# An antibody Fv against bacterial glutaredoxin

The target is a bacterial glutaredoxin: MLKIEIYTKKTCPYCHQAKDFLNKKGVAFQEISIDNSKIKRQEMIERAGSKTVPQIFINDKPIGGYDDLLSLDNQKKLNTFGL

The starting Fv, numbered sequentially along each chain: VH: EVQLVESGGGLVQPGGSLRLSCAASGFTFSDSEMNWVRQAPGKGLEWVGEIYDKHDSYTTHYAESVKGRFTISRDDSKNSLYLQMNSLKTEDTAVYYCARLESYPPGLPNPDEYKDPWGQGTTVTVSS VL: DIVMTQTPLSLSVTPGQPASISCKSSQSLVTFMGRINLNWVLQKPGQSPQRLIYEASNRDSGVPDRFSGSGSGTDFTLKISRVEAEDVGVYYCMQNYLLITFGQGTKLEIK

Predicted structure:
């Protein structure tokens, strides 16, 4: 089973696009909102090394944001992460 | 050199308003969370509030003692932080500092910017 | 709110002697990745506050090695191995894990 996590904010266009991409791939994911949680925001920054949303993790491996997800898909490398 | 300079303090009557400014230099202000801290005469340090950077849509948080009366804002093009103080009370009398009090490790952002700068402070006196 | 409690609130030390300041938090300051959101701040007489220690034990640049921080979880200590005249001031512990809160401060004086 793939474990997919995505850190998001409500006002984040790339977050919506990343979720749409994952839905089109037919995979389940856990959305972790940082809008009202300083603790979850710190958690994202520590895991990802970045303040920006979205941040996507597959089996605890950092993928990056939407642009990184697209880049891996365009290079046909998403299967190395189980997608 | 990293620097923060507060201005705009003064004498104001209870119920009045005052706007403080903080000019930043020597670090990437637009990527920094910024804070206001105050110190009443003869008392300890009290956090007033914070404002996040653009990556968090400039989200603000406030101490309960000032919520609804104070508003933190910033202008990244001017490297400036602001504190709008309304409905001032005598207990708001203090030296006000701007500060960078980031909560994540020096290794993530630019290491040269991980100094934790405080300004020199600006004095607000609320008195009849 | 995370409450920070310092002891003692006042400390009078003979020059050359050690000093120790305790800080306790009402909840753990350890993050998901094991980092510690506890800082020590010094305010010398007539000056602005300056950070001395970050992440419980790391000295800021230019801070003498006679200052050391320790602790994890909820219990933290700042030690000065040999107090000097320039060390006078008020020492605050500060947590930056959930919002920001300061301890009451510990005033260090030379006797």

None of these binders has been made or tested; their structures and binding effects are all predictions.

## The loop tips and the target surface around Arg41 and Gly49

The first variant carries heavy-chain P106F, in CDR-H3, where the proline has no steady contact with the target. Predicted binding is essentially unchanged, so the starting sequence remains the working design. Phe106 rests against target Gly49, but light-chain Tyr97 loses its contact with target Ile39, and the two effects may cancel.

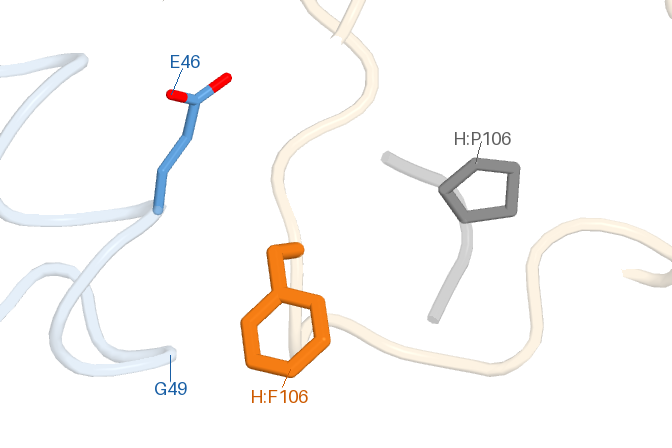
Heavy-chain P106F near target Glu46 and Gly49, with the old binder laid onto the new pose, the old side chain gray, the new one orange and the target residues blue. The close-ups each come from a single predicted structure, whose polar contacts are dashed; the text counts only contacts that most of the models share.

Heavy-chain D56T replaces a CDR-H2 aspartate that lies against target Arg41 and forms a salt bridge with it. The substitution is predicted to impair binding and is dropped. The variant has no reliable modelled pose, but a likely cause is that neutral threonine cannot offset the arginine's charge.

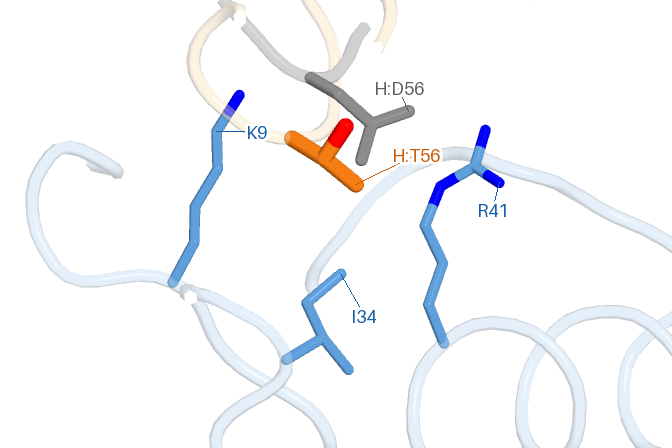
Heavy-chain D56T, with target Lys9, Ile34 and Arg41.

In CDR-L1, light-chain F32Y adds a hydroxyl to a ring that touches target Glu43 and Arg47. The variant comes out about level in the prediction, and Phe32 stays. Tyrosine keeps the same partners, suggesting that the shared ring does the work. A hydrogen bond also appears between heavy-chain Tyr52 and target Lys38, without evident benefit.

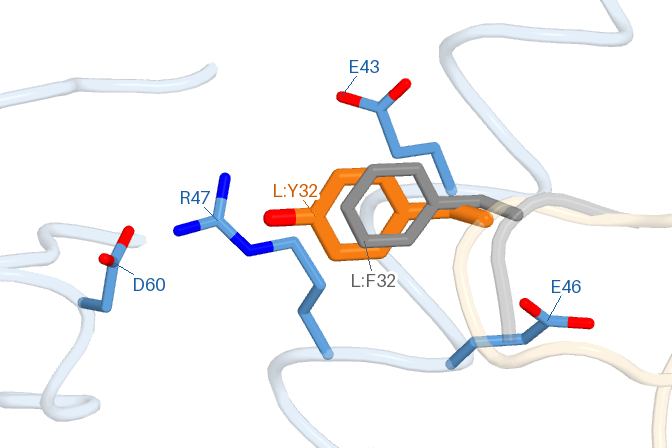
Light-chain F32Y, with target Glu43, Glu46 and Arg47.

Heavy-chain G107L puts a side chain on a CDR-H3 glycine that has no consistent target partner. This variant is a better predicted binder and becomes the working design. Leu107 lies across target Ile45, Gly49, Ser50 and Lys51, probably burying surface where a helix runs into a loop. Elsewhere, heavy-chain Tyr52 gains a hydrogen bond to target Lys38, and heavy-chain Asp56 a salt bridge to target Lys9.

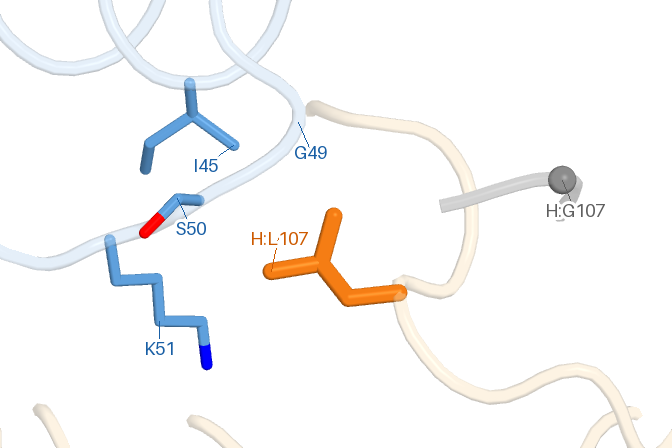
Heavy-chain G107L, with target Ile45, Gly49, Ser50 and Lys51 and the old binder laid onto the new pose.

## The heavy chain around target Lys51

Heavy-chain Y104M replaces a CDR-H3 tyrosine that sits against target Ile45 and Lys51 and hydrogen-bonds to the lysine. The variant comes out behind in the prediction and is set aside. Its placement on the target is uncertain. Methionine is hydrophobic, but its flexible chain may be a poor substitute for a flat, rigid ring.

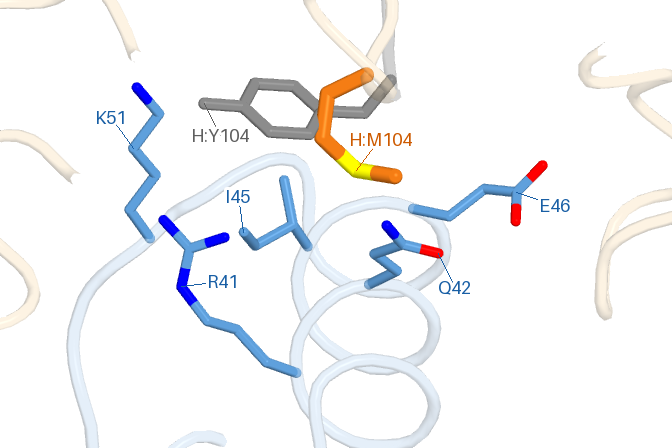
Heavy-chain Y104M, with target Arg41, Gln42, Ile45, Glu46 and Lys51.

The next variant combines heavy-chain S32D in CDR-H1 with heavy-chain E102A in CDR-H3. Both original residues only graze target Lys51. The variant is predicted to bind more weakly, and neither substitution is kept. Asp32 still only brushes the lysine, and Ala102 has no steady contact. Light-chain Arg35 and Tyr97 also lose their packing against target Glu46 and Gln42, respectively. Moving the negative charge creates no new salt bridge, though the loss cannot be assigned to either substitution alone.

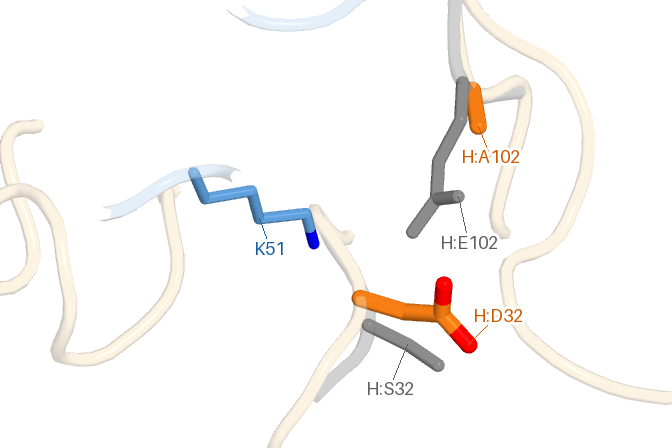
Heavy-chain S32D and E102A, with target Lys51.

Heavy-chain H55I changes a CDR-H2 histidine that touches target Lys51 and makes a backbone hydrogen bond with target Lys9. It is predicted to improve binding and joins the working design. Ile55 keeps both contacts and adds target Thr52, so a branched hydrocarbon may fit the nonpolar parts of lysine and threonine better than histidine does. Heavy-chain His61 and light-chain Leu99 now touch target Lys38, while target Gln42 loses a backbone hydrogen bond with heavy-chain Ser103 and its packing with light-chain Tyr97.

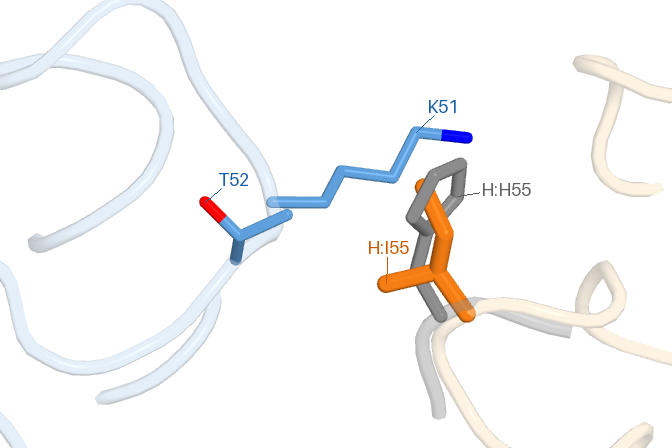
Heavy-chain H55I, with target Lys51 and Thr52.

## The target helix from Lys38 to Arg47

Heavy-chain E50H and S103G come together. Glu50, in CDR-H2, forms a salt bridge with target Lys38, and Ser103, in CDR-H3, hydrogen-bonds to target Gln42. The result is a far poorer predicted binder and is discarded. No dependable pose emerges. Histidine lacks the negative charge, while glycine lacks the hydroxyl and may loosen the loop; either or both could be responsible.

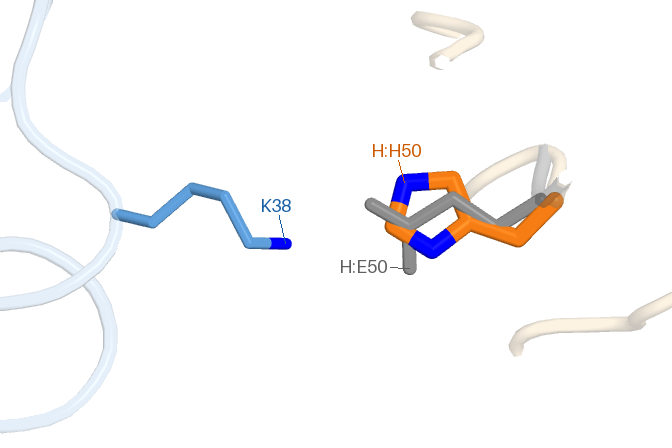
Heavy-chain E50H beside target Lys38, with the variant laid onto the earlier design's pose.

Another pair joins heavy-chain L107E with light-chain M33Y. Leu107 covers target Gly49, Ser50 and Lys51, while Met33 in CDR-L1 lies against target Glu46 and Arg47, with a backbone hydrogen bond to Glu46. This variant falls far behind in the prediction, so both old residues stay. It cannot be placed on the target with confidence. Burying a carboxylate at the leucine's site may be costly, and tyrosine may crowd the methionine's site, but the two effects cannot be separated.

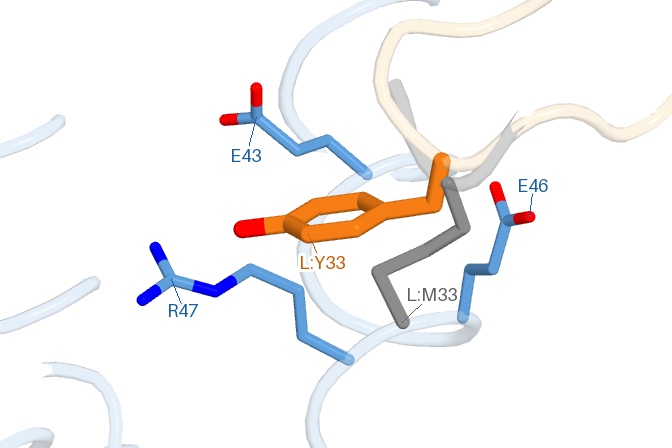
Light-chain M33Y, with target Glu43, Glu46 and Arg47.

Heavy-chain E50Y changes only the glutamate paired with target Lys38. The variant is predicted to bind far more weakly, and Glu50 is retained. There is no trustworthy pose to inspect. Both replacements tried here remove the negative charge and introduce a ring, which suggests that the salt bridge matters, although crowding could also contribute.

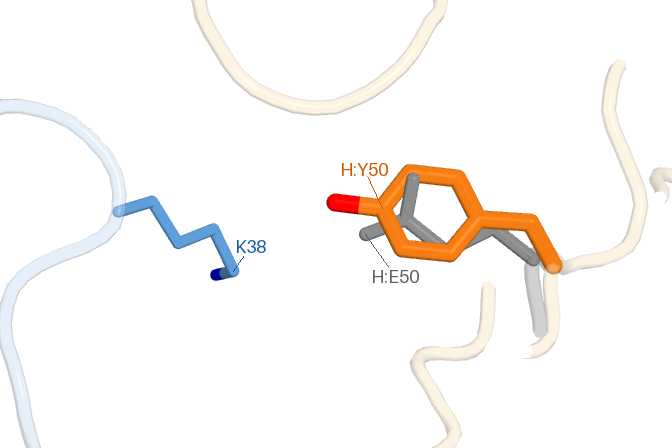
Heavy-chain E50Y, with target Lys38.

Heavy-chain P106F returns, now in a working design containing heavy-chain Ile55 and Leu107. The proline still has no steady target contact. This time the variant comes out ahead in the prediction and is carried forward. Phe106 settles on target Ile45 and Glu46, whereas it previously met Gly49. Heavy-chain Tyr52 and Tyr104 gain hydrogen bonds to target Arg41. Target Lys51 gains a salt bridge with heavy-chain Glu33 and loses its hydrogen bonds with heavy-chain Asp31 and Tyr104. The neighbouring Leu107 may steer the ring toward the helix: the value of a substitution can depend on the sequence around it.

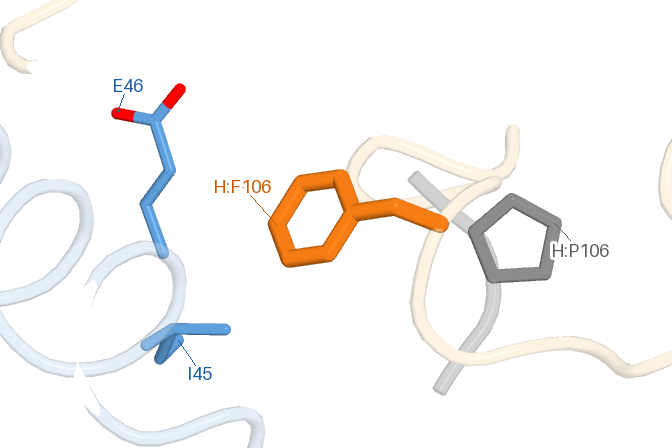
Heavy-chain P106F, with target Ile45 and Glu46.

Heavy-chain Y104F is paired with light-chain L99D, in CDR-L3. Tyr104 hydrogen-bonds to target Arg41 and contacts target Gln42, Ile45 and Lys51, while Leu99 leans on target Lys38. The variant is predicted to bind more tightly, and both substitutions enter the working design. Phe104 gives up the hydrogen bond but keeps the packing, Asp99 forms a salt bridge with Lys38, and heavy-chain Tyr52 loses its hydrogen bond to that lysine. The new charge pair is a plausible source of the gain, but neither substitution is tested alone. Taken with Y104M, the result suggests that position 104 needs its ring more than its hydroxyl.

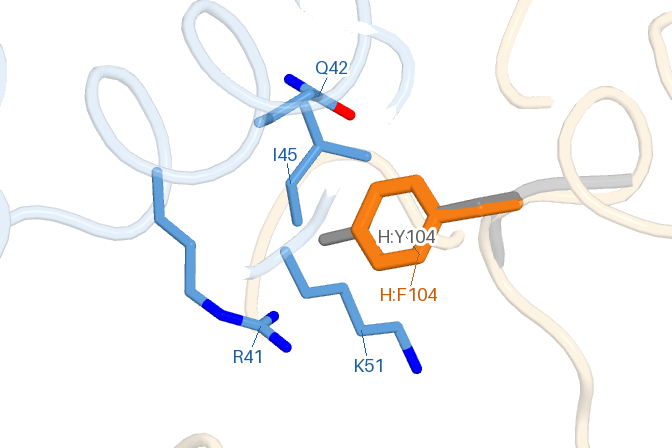
Heavy-chain Y104F, with target Arg41, Gln42, Ile45 and Lys51.

## The partners of target Glu46, Lys51 and Thr52

Heavy-chain I55V shortens the residue that touches target Lys51 and Thr52 and has a backbone hydrogen bond with target Lys9. Predicted binding barely moves, and Ile55 stays. Valine preserves all of these contacts, so isoleucine's extra carbon appears to add little.

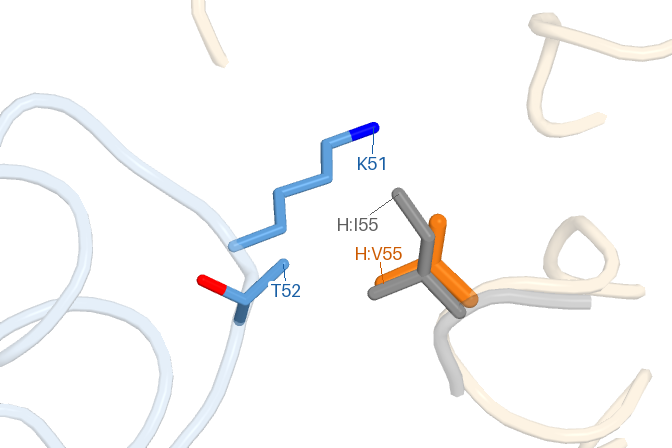
Heavy-chain I55V, with target Lys51 and Thr52.

Light-chain T31N alters a CDR-L1 threonine that sits against target Gln42 and Glu46 and hydrogen-bonds to Glu46. The variant is a poorer predicted binder and is not kept. Asn31 hydrogen-bonds to both residues, and light-chain Tyr97 gains packing and a backbone hydrogen bond with Gln42. However, light-chain Phe32 and Met33 lose their backbone hydrogen bonds to Glu46, and light-chain Asn37 loses its hydrogen bond to Gln42. The new bonds seem not to repay the disruption of the existing network.

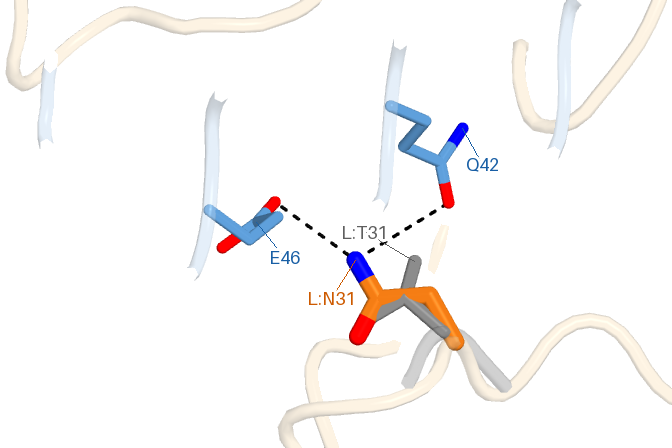
Light-chain T31N, with target Gln42 and Glu46.

Light-chain M33T replaces the methionine that now lies against target Glu46 and makes a backbone hydrogen bond to it. The substitution is predicted to impair binding, so Met33 remains. Thr33 keeps both interactions and adds a side-chain hydrogen bond to Glu46, but light-chain Phe32 loses its backbone bond to that glutamate, and light-chain Asn37 its bond to target Gln42. The short, branched side chain may shift the loop at its neighbours' expense.

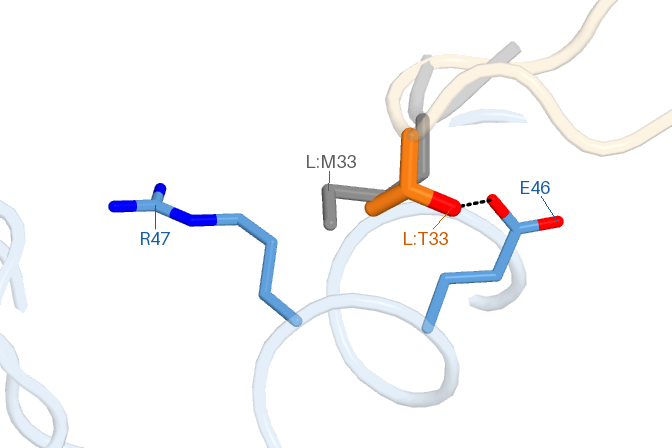
Light-chain M33T, with target Glu46 and Arg47.

In CDR-H1, heavy-chain E33Y removes a glutamate that forms salt bridges with target Arg41 and Lys51. This variant comes out behind in the prediction and is dropped. Tyr33 merely rests against Lys51, and the missing charge pairs probably explain the loss. Heavy-chain Tyr52 also loses its hydrogen bond to Arg41, while heavy-chain His61 and light-chain Thr31 lose their packing against target Lys38 and Gln42, respectively.

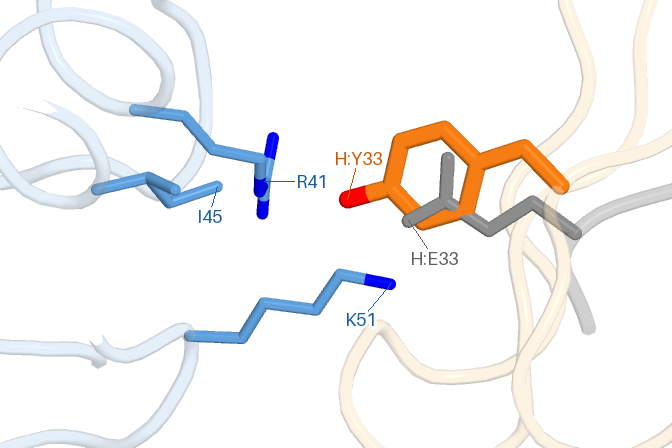
Heavy-chain E33Y, with target Arg41, Ile45 and Lys51.

Heavy-chain F106L exchanges the ring lying on target Ile45 and Glu46 for a smaller aliphatic side chain. The variant is predicted to bind more weakly, and Phe106 stays. Leu106 has no steady target contact, as was true of proline, suggesting that this position needs the ring's reach and breadth. Light-chain Arg35 gains packing against Glu46, but heavy-chain Tyr52 loses its hydrogen bond to target Arg41, and light-chain Thr31 its contact with target Gln42.

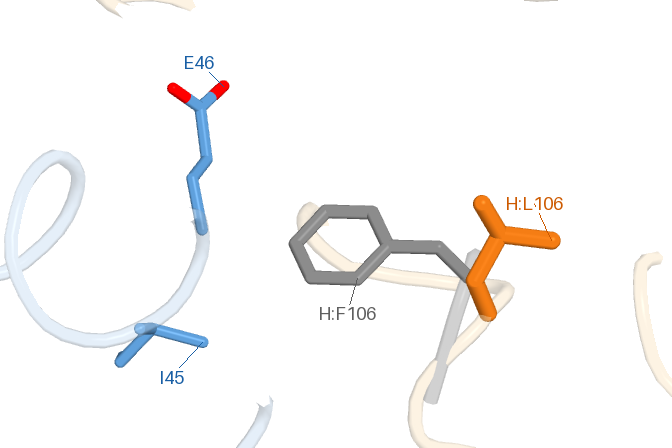
Heavy-chain F106L, with target Ile45 and Glu46.

## The interface as a whole

The best design overall carries heavy-chain H55I, Y104F, P106F and G107L, together with light-chain L99D. It is a far better predicted binder than the start, and its interface is modelled with confidence.

Its sequence: VH: EVQLVESGGGLVQPGGSLRLSCAASGFTFSDSEMNWVRQAPGKGLEWVGEIYDKIDSYTTHYAESVKGRFTISRDDSKNSLYLQMNSLKTEDTAVYYCARLESFPFLLPNPDEYKDPWGQGTTVTVSS VL: DIVMTQTPLSLSVTPGQPASISCKSSQSLVTFMGRINLNWVLQKPGQSPQRLIYEASNRDSGVPDRFSGSGSGTDFTLKISRVEAEDVGVYYCMQNYLDITFGQGTKLEIK

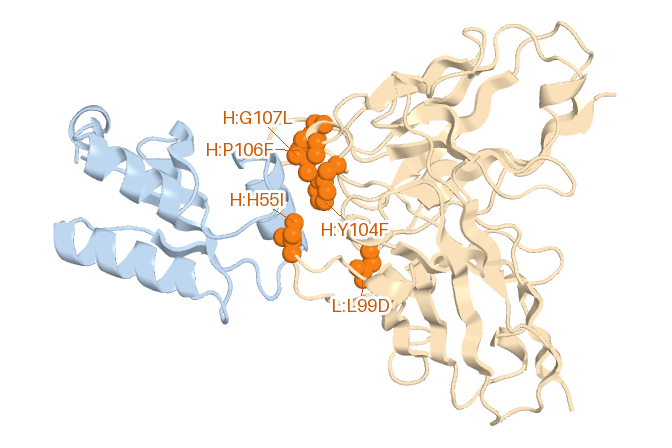
The whole final complex, with the target pale blue, the binder pale orange and the side chains that differ from the start shown as orange spheres.

The predictions favor acidic side chains opposite this target's basic residues. Heavy-chain Glu50 and light-chain Asp99 pair with target Lys38, heavy-chain Glu33 with target Arg41 and Lys51, and heavy-chain Asp56 with target Lys9 and Arg41. Heavy-chain Asp53 also pairs with Lys51, although no variant tests it.

Around target Ile45 and the loop from Gly49 to Thr52, they favor hydrophobic heavy-chain residues of particular shapes: aromatic rings at 104 and 106, leucine at 107, and isoleucine or valine at 55. The predicted benefit of Phe106 appears only with Ile55 and Leu107 already present. On the light chain, they favor Thr31, an aromatic residue at 32 and Met33, which together hold target Glu46 through packing and hydrogen bonds.

The changes to avoid, by these predictions, are removing the charge at heavy-chain 33, 50 or 56, replacing the rings at heavy-chain 104 or 106 with aliphatic side chains, and adding hydrogen bonds in CDR-L1 at the cost of its existing backbone contacts with target Glu46.